# A minibinder for electron transfer flavoprotein subunit alpha

The target was electron transfer flavoprotein subunit alpha from Clostridioides difficile, or possibly a single domain of it.

Target sequence: MIVVASRAIKKQEDMEMIYKLADKLNAQVAGTRPVIEAGWIDAKKQIGLSGRTVKPKLIITCGVSGAVQFVAGMQGADYIVAINKDDKAPILDVAHLALIGDIYDIIPKLIEKIENNKDNNQKYMASAAK

Starting binder sequence: DNEPMAAFVYIYMFALEQSKKNPKKVKVILNASLFPKEDKKLLRKSLRKMYKEKKEAGDEIVLYVSEEDVEKIKEDIAKQ

The predicted pose of the binder on its target:
Amino acid sequence: MIVVASRAIKKQEDMEMIYKLADKLNAQVAGTRPVIEAGWIDAKKQIGLSGRTVKPKLIITCGVSGAVQFVAGMQGADYIVAINKDDKAPILDVAHLALIGDIYDIIPKLIEKIENNKDNNQKYMASAAK
Amino acid sequence: DNEPMAAFVYIYMFALEQSKKNPKKVKVILNASLFPKEDKKLLRKSLRKMYKEKKEAGDEIVLYVSEEDVEKIKEDIAKQ
Repeated sequence: MIVVASRAIKKQEDMEMIYKLADKLNAQVAGTRPVIEAGWIDAKKQIGLSGRTVKPKLIITCGVSGAVQFVAGMQGADYIVAINKDDKAPILDVAHLALIGDIYDIIPKLIEKIENNKDNNQKYMASAAK
Repeated sequence: DNEPMAAFVYIYMFALEQSKKNPKKVKVILNASLFPKEDKKLLRKSLRKMYKEKKEAGDEIVLYVSEEDVEKIKEDIAKQ
């Protein structure tokens, strides 16, 4: 599983919610070119034509617009979840599931849901796995 | 190997809850046409299990999916 940080993250300290979400999902963190160029994440973690091509079973893109160069690096994923406030963002054309809303609203609430419902989360995850 | 699908369904259920609570802030789209036939069966099975479990617990469940997907999911659930 991969969680992708994008230019929608406004400050380096706000990357904390990306790392926390990835930790709760046992996922790795990756980034778009702007995040790499800002120095917020290792260049080895860039996805796209200028970075890595990845085929994870699940990828969660956080505020990614879906530029052709980025999509080329990840469109082979089994399941694509896109969180983006723009309901016309190109990433939505390849996403199996789209959450239309602000990452600053959605991501903290997802983390809280996972933390507050450990027993329920384990139950749903186990039931869905079969 | 089923952990990624379980995480996907969990996020989907979370998204539906958020869309119900805050429909102006969160909208949910499921693009069923992008799923392989085999994965559609697994997705349906997972959703049915979670729907039964939430209903038995007295939880209210609201499904917001693409129009293309809603009819198929409703038909598949009704067959059970």

All structures and binding effects described here were inferred by computation, not observed in experiments.

## Design 1: E17→S

E17→S made no appreciable difference to predicted binding. E17, in the binder's first helix, had formed a salt bridge with target K113, whereas the shorter, neutral serine made no lasting contact. Binder D39 also lost its packing against target Y79. The salt bridge appeared dispensable, as exposed charge pairs often are when water competes for both partners. The starting sequence remained the working design.

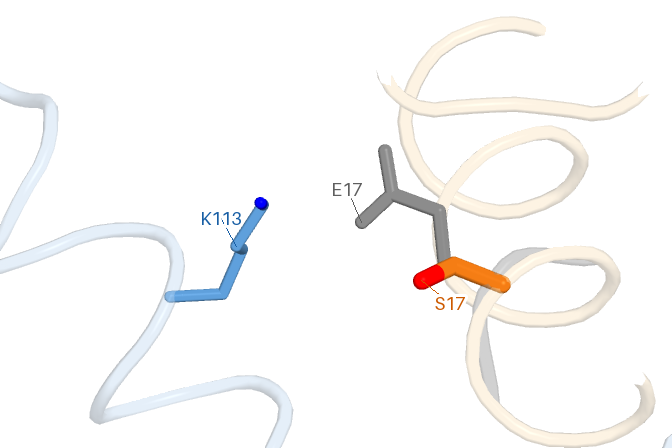
E17→S beside target K113, with the old side chain in gray, the new one in orange and target residues in blue. Each close-up shows one of several predicted models, with close polar atoms joined by dashes; the text goes by what most predictions agree on, which may be fewer bonds.

## Design 2: D1→N

In the D1→N variant, the modelled interaction with the target was preserved. The aspartate at the binder's N-terminus had formed a salt bridge with target K57, which the similarly shaped but uncharged asparagine only grazed. Elsewhere, binder I11 gained contact with target L99, and binder K49 left target S127. A charge pair at a potentially mobile chain end probably contributed little. The mutation was not kept.

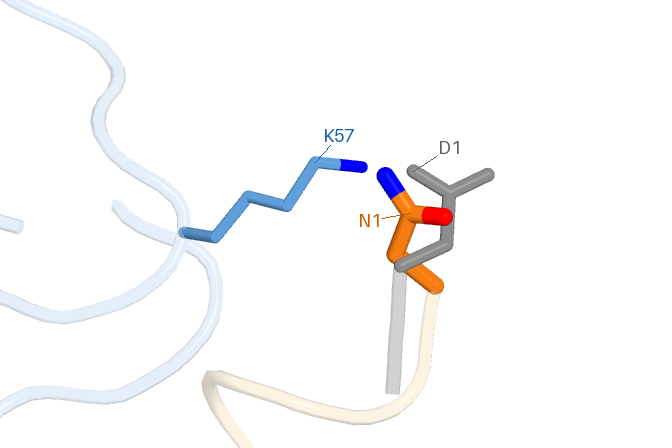
D1→N with target K57.

## Design 3: N31→Y

According to the model, N31→Y probably lowered affinity for the target. N31, in the loop after the binder's first strand, had hydrogen-bonded to the backbone of target L92 and A95. Tyrosine retained the backbone-to-backbone bond and the packing with target H96, but lost the bonds to L92 and A95. Binder K49 also left target S127.

Asparagine's compact amide is well suited to meeting exposed backbone groups, and a large aromatic ring probably could not place a donor in the same spot. N31 was retained.

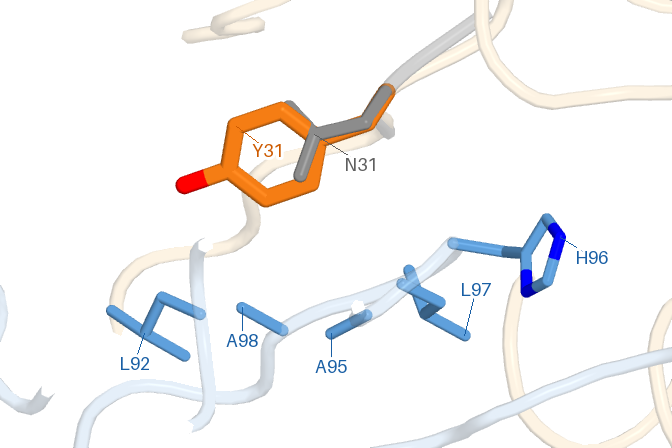
N31→Y among target L92, A95, H96, L97 and A98.

## Design 4: L30→Q

Judged against the working design, the L30→Q variant had a looser predicted hold on the target. L30, in the binder's first strand, had rested against target L97. Glutamine gave up that contact and merely brushed target H96. Binder N2, A6 and Y10 also lost packing near the target's C-terminus. A polar amide was probably a poor replacement for leucine beside a hydrophobic strand residue, and L30 stayed.

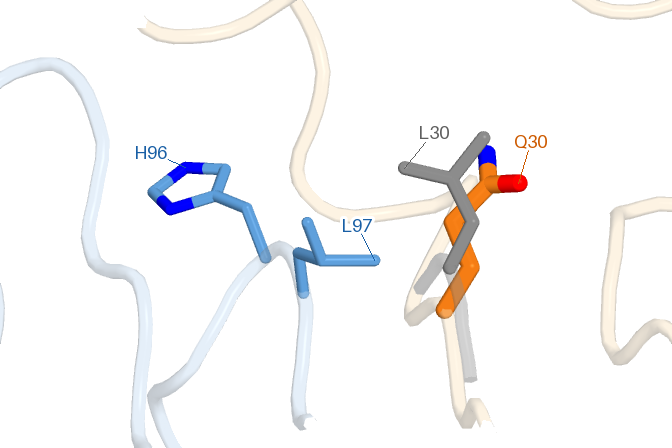
L30→Q near target H96 and L97.

## Design 5: F14→E

After F14→E, the binder was predicted to hold the target about as tightly as the working design did. F14, in the first helix, had lain against K109, L110 and K113 of a target helix. Glutamate still touched L110 and K113. Meanwhile, binder Q18 gained a hydrogen bond to the backbone of target I106 and binder V28 met target L99, while binder L34 left target A95.

The neighboring lysines may have made an acid tolerable here, although no salt bridge appeared, and the new contacts may have offset the loss of the ring. The mutation was not adopted.

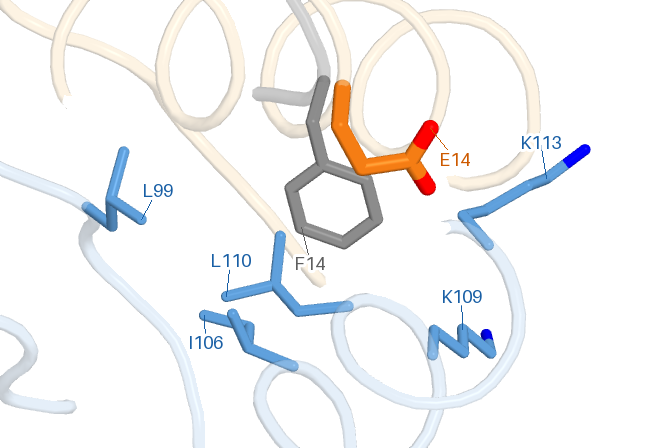
F14→E with target L99, I106, K109, L110 and K113.

## Design 6: K49→I

K49→I left computed binding essentially unchanged. K49, in the binder's second helix, had touched target S127, but isoleucine found no stable partner. Binder P4 gained contact with target M1, and binder N31 lost its packing against target H96. The contact with S127, close to the end of the target chain, seemed to be peripheral. The working design stayed the same.

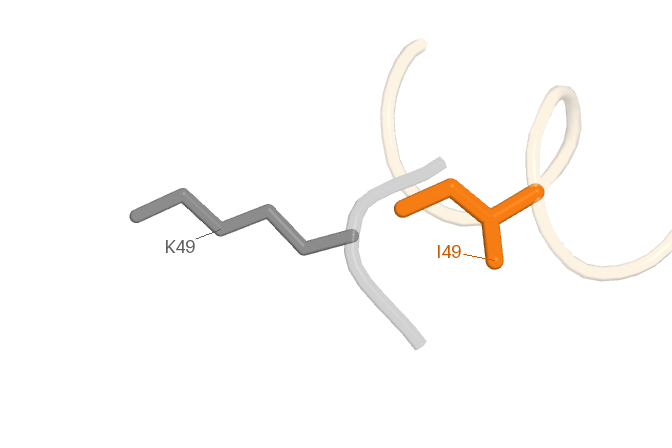
K49→I with the old binder superimposed on the new pose and no target residue near enough to be drawn.

## Design 7: E17→S/Q18→R

In the E17→S/Q18→R variant, the predicted interaction with the target was weakened. Both positions lay in the first helix. Serine again gave up the salt bridge to target K113. Q18 had only skimmed target K109, whereas arginine lay against it and formed a salt bridge with target D105. Binder Y10 gained contact with target L110, and binder N2 lost its packing against target A129.

Because E17→S alone had been neutral, the decline probably came from the arginine or from the combination. Removing an acid and adding a base beside the target's lysines may have been unfavorable despite the new salt bridge. Neither mutation was kept.

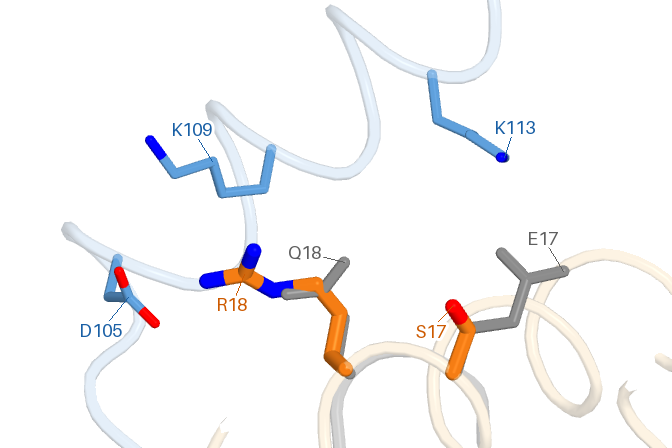
E17→S/Q18→R facing target D105, K109 and K113.

## Design 8: D39→E

By the model's estimate, D39→E probably did not alter affinity for the target. D39, in the second helix, had both hydrogen-bonded to target Y79 and rested against it. Glutamate, longer by a methylene group, kept the packing without the hydrogen bond, and binder K49 lost contact with target S127. The precise placement of this carboxylate seemed to matter little. Aspartate remained in the working design.

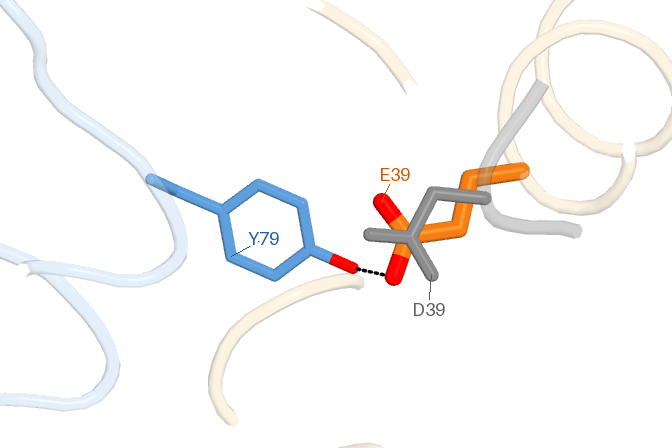
D39→E beside target Y79.

## Design 9: F8→H

Compared with the working design, the F8→H variant had a far looser predicted hold on the target. F8 had projected from the first helix into a patch formed by target Y79, V81, H96 and L97. With histidine there, the model could not place the binder reliably, so no new contacts could be assigned.

Histidine is aromatic too, but it is smaller and more polar, and its ring nitrogens need hydrogen-bond partners when buried. The result suggested that phenylalanine served as a central hydrophobic anchor. It was retained.

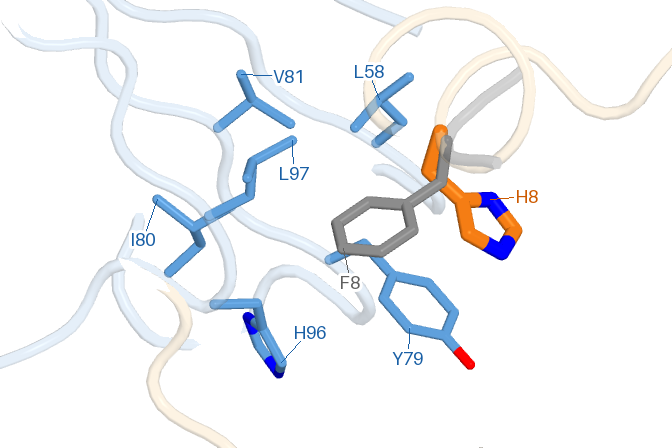
F8→H with target L58, Y79, I80, V81, H96 and L97.

## Design 10: D1→W/I29→Q

With D1→W/I29→Q, the binder was expected to hold the target about as tightly as the working design did. At the N-terminus, tryptophan exchanged the salt bridge to target K57 for contact with target L25. In the first strand, glutamine lost isoleucine's packing against target I100 but kept the backbone hydrogen bond with target A98. Binder I11 gained target L99, while binder N2 and Y10 lost packing against target A129 and Y124, respectively.

The strand pairing evidently did not require isoleucine, although opposing effects of the two mutations could not be excluded. Neither was carried forward.

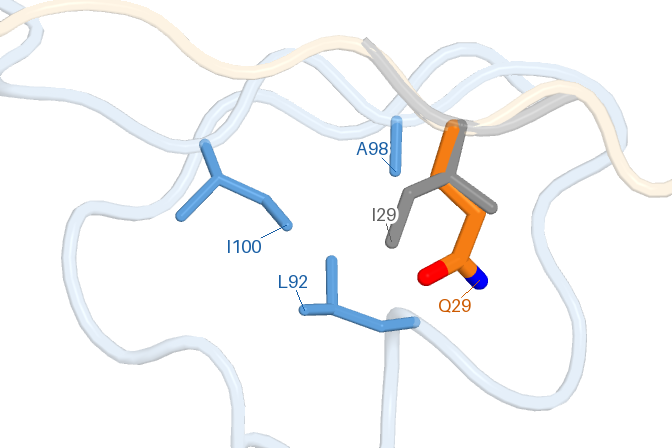
I29→Q near target L92, A98 and I100.

## Design 11: S46→A

S46→A made binding no different in the prediction. S46, in the second helix, had been in marginal contact with target A128, and alanine had no persistent contact at all. Binder Y10 also lost its packing against target Y124. The serine hydroxyl had made no bond to the target, which probably explained why removing it mattered so little. The working design was unchanged.

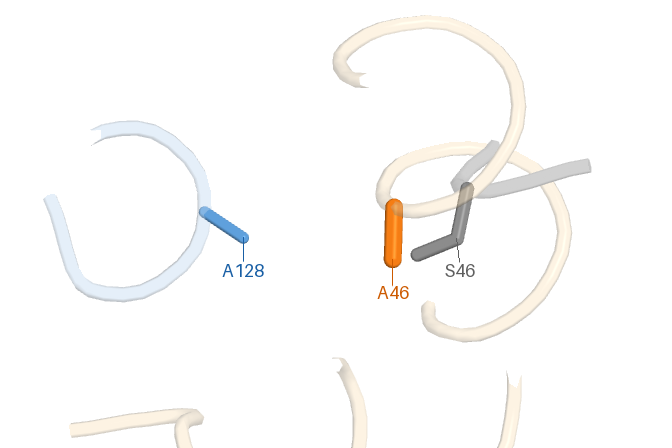
S46→A near target A128.

## Design 12: Q18→H

In the Q18→H variant, the computed interaction with the target was maintained. Where glutamine had just reached target K109 from the first helix, histidine lay against that lysine and hydrogen-bonded to target D105. Binder K27, however, lost its packing against target I100.

As with arginine, reaching D105 brought no net benefit. Histidine is usually uncharged, which may have helped it avoid the decline seen in the arginine-containing design. Q18 was retained.

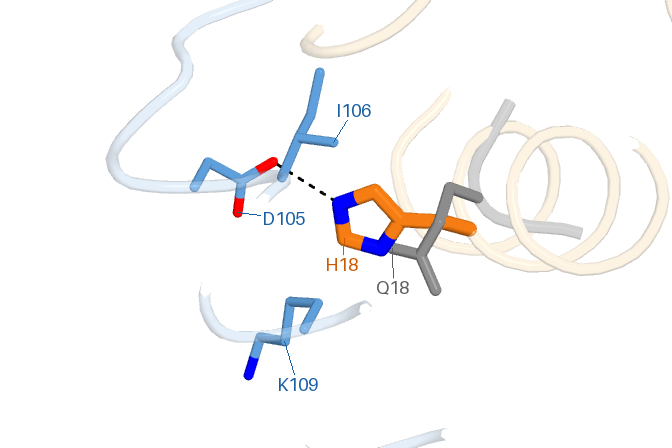
Q18→H with target D105, I106 and K109.

## Design 13: N2→D/M5→Q

The model indicated that N2→D/M5→Q probably left affinity for the target unchanged. Both positions lay early in the first helix. N2 had touched target A129 and hydrogen-bonded to its backbone, and aspartate, which lacks the amide donor, did neither. Glutamine at position 5 rested against target Y79 as methionine had.

Binder E3 and P4 gained target M1, and binder F8 gained target L58, while binder D39 and K49 lost packing against target Y79 and S127. This end of the helix seemed able to trade contacts at little net cost. The pair was not adopted.

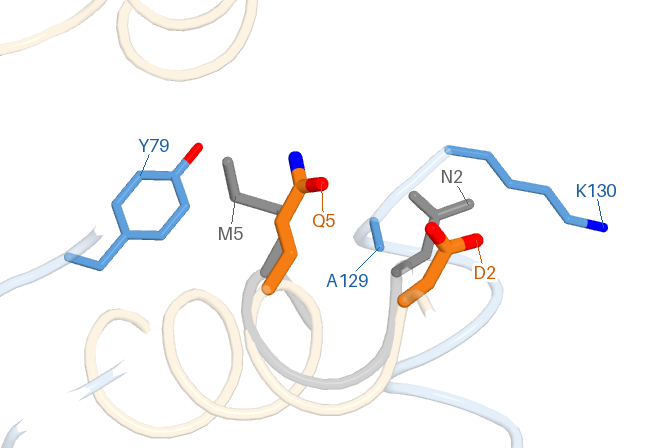
N2→D/M5→Q with target Y79, A129 and K130.

## Design 14: P4→A

Set against the working design, the P4→A variant had a firmer predicted hold on the target. Alanine, near the start of the first helix, touched target K57 just as proline had. No new contact appeared, and binder N2, A6 and D39 lost packing against target A129, M125 and Y79, respectively.

The contacts therefore did not explain the gain. Alanine favors helices and frees the backbone from proline's ring, so it may have let the helix settle more comfortably. This variant became the working design.

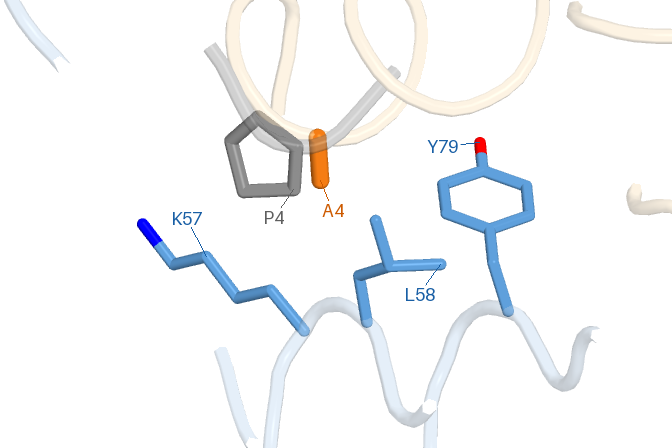
P4→A beside target K57, L58 and Y79.

## Design 15: I29→R

After I29→R, the binder was predicted to hold the target more tightly than the working design did. Like glutamine earlier, arginine kept the strand's backbone hydrogen bond with target A98 and lost the packing against target I100. Binder I11 gained target L110, binder L63 gained target L25 and I114, and binder Y10 left target M125.

Arginine formed no salt bridge, and the glutamine-containing design had lost I100 without benefit. The gain may instead have come from the added hydrophobic contacts elsewhere, though their link to the mutation was unclear. I29→R joined P4→A in the working design.

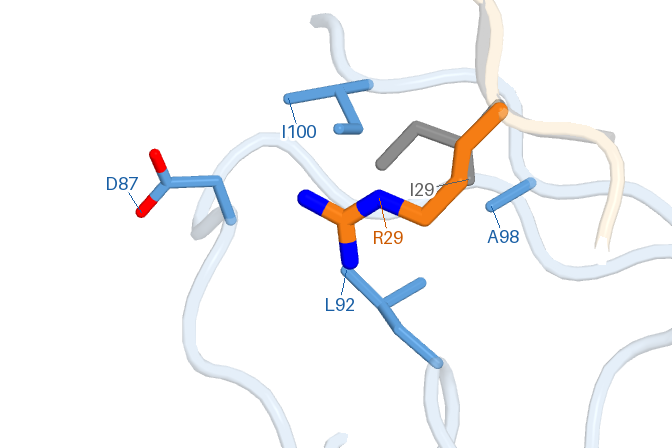
I29→R with target D87, L92, A98 and I100.

## Design 16: Y10→F

Y10→F made predicted binding neither stronger nor weaker. In the working design, Y10 of the first helix lay against target K113 and I114 and hydrogen-bonded to the backbone of K113. Phenylalanine, lacking the hydroxyl, lost that bond but extended its packing to target L110 and N117. Binder V62 also met target L25, while binder L63 and the backbone of binder Y64 engaged target N117. Broader packing plausibly balanced the missing bond. Tyrosine was kept.

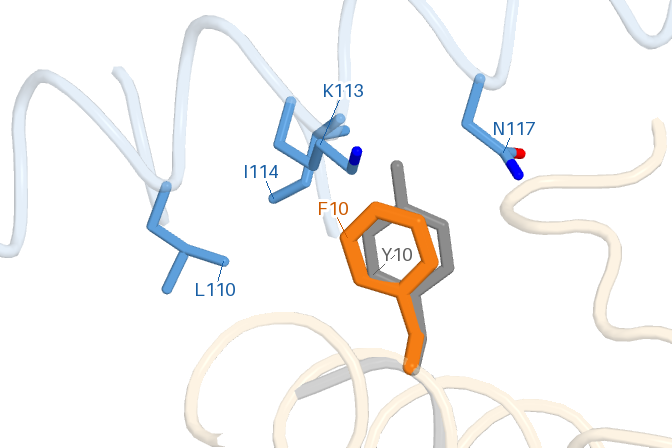
Y10→F against target L110, K113, I114 and N117.

## Design 17: Y51→K

In the Y51→K variant, the modelled interaction with the target was weakened. Y51, in the second helix, had rested against target M125 in the working design. Lysine made no lasting contact, and the drop occurred even though binder F8 gained target L58. A flexible, charged side chain was probably a poor substitute for an aromatic ring beside methionine, though the ring may also have supported the binder's own fold. The mutation was discarded.

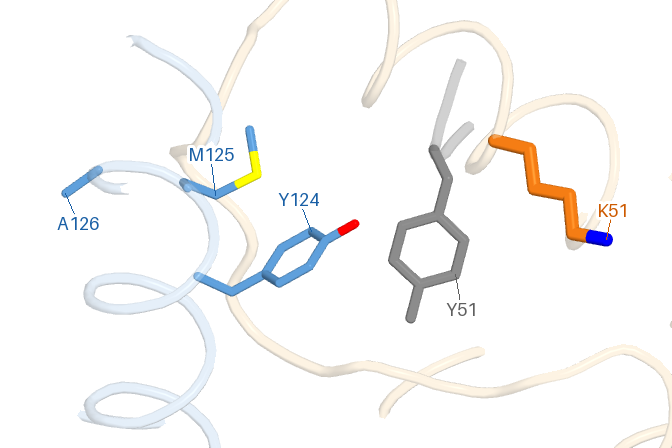
Y51→K near target Y124, M125 and A126.

## Design 18: K45→R/Y64→F

According to the model, K45→R/Y64→F probably boosted affinity for the target by a large margin. Position 45, in the second helix, had no stable target contact as either lysine or arginine. Y64, in the third helix, had touched target Y124, whereas phenylalanine made no lasting contact with the target.

The binder shifted its pose. Binder A4 and D39 came against target Y79, and binder D59 formed a salt bridge with target K113. Binder Y10, I11 and F14 lost packing against target K113, L110 and I106, respectively. The benefit was probably indirect, perhaps arising from altered packing within the binder, and could not be assigned to either mutation alone. Both were carried forward.

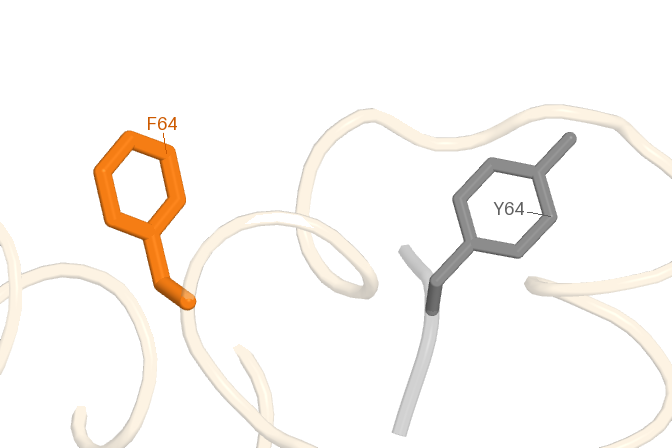
Y64→F with the old binder superimposed on the new pose and no target residue near enough to be drawn.

## The final design

The best design overall was design 18, carrying P4→A/I29→R/K45→R/Y64→F. It was predicted to bind far better than the starting sequence, and its interface was modelled with confidence.

Final binder sequence: DNEAMAAFVYIYMFALEQSKKNPKKVKVRLNASLFPKEDKKLLRRSLRKMYKEKKEAGDEIVLFVSEEDVEKIKEDIAKQ

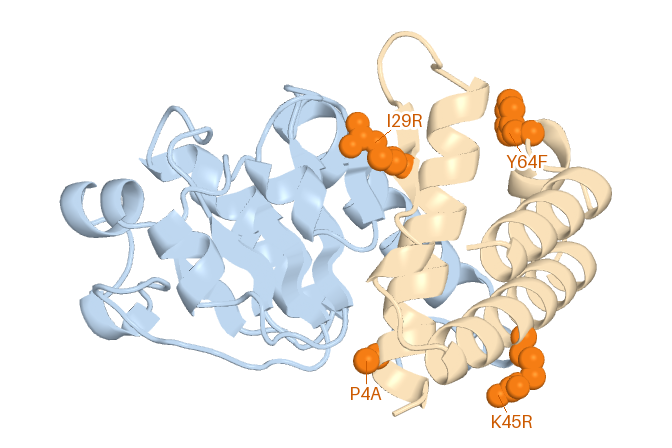
The whole final complex, with the target in pale blue, the binder in pale orange and the side chains that differ from the start as orange spheres.

## What the target wanted from a binder

The predictions favored a hydrophobic anchor beside a paired strand. Phenylalanine at binder position 8 filled the patch of target Y79, V81, H96 and L97, with binder I11, Y12, A15, L34 and F35 covering nearby surface. Binder positions 27, 29 and 31 made backbone hydrogen bonds with target I100, A98 and H96, and the small amide of N31 secured the backbone of target L92 and A95. Leucine at binder position 30 and tyrosine at 51 were preferred to the polar replacements tried, although neither contacted the target steadily in the final pose.

The predictions also favored alanine at binder position 4, arginine at 29, and R45 together with F64, all apparently through indirect effects. Binder position 10 accepted either tyrosine or phenylalanine, and position 14 tolerated glutamate. The starting salt bridges from binder D1 and E17 were individually dispensable, and reaching target D105 offered no net gain.

The changes to avoid, on these predictions, were above all a polar ring at binder position 8, and then a bulky aromatic at 31, glutamine at 30, lysine at 51, and arginine at 18 combined with loss of the neighboring acid.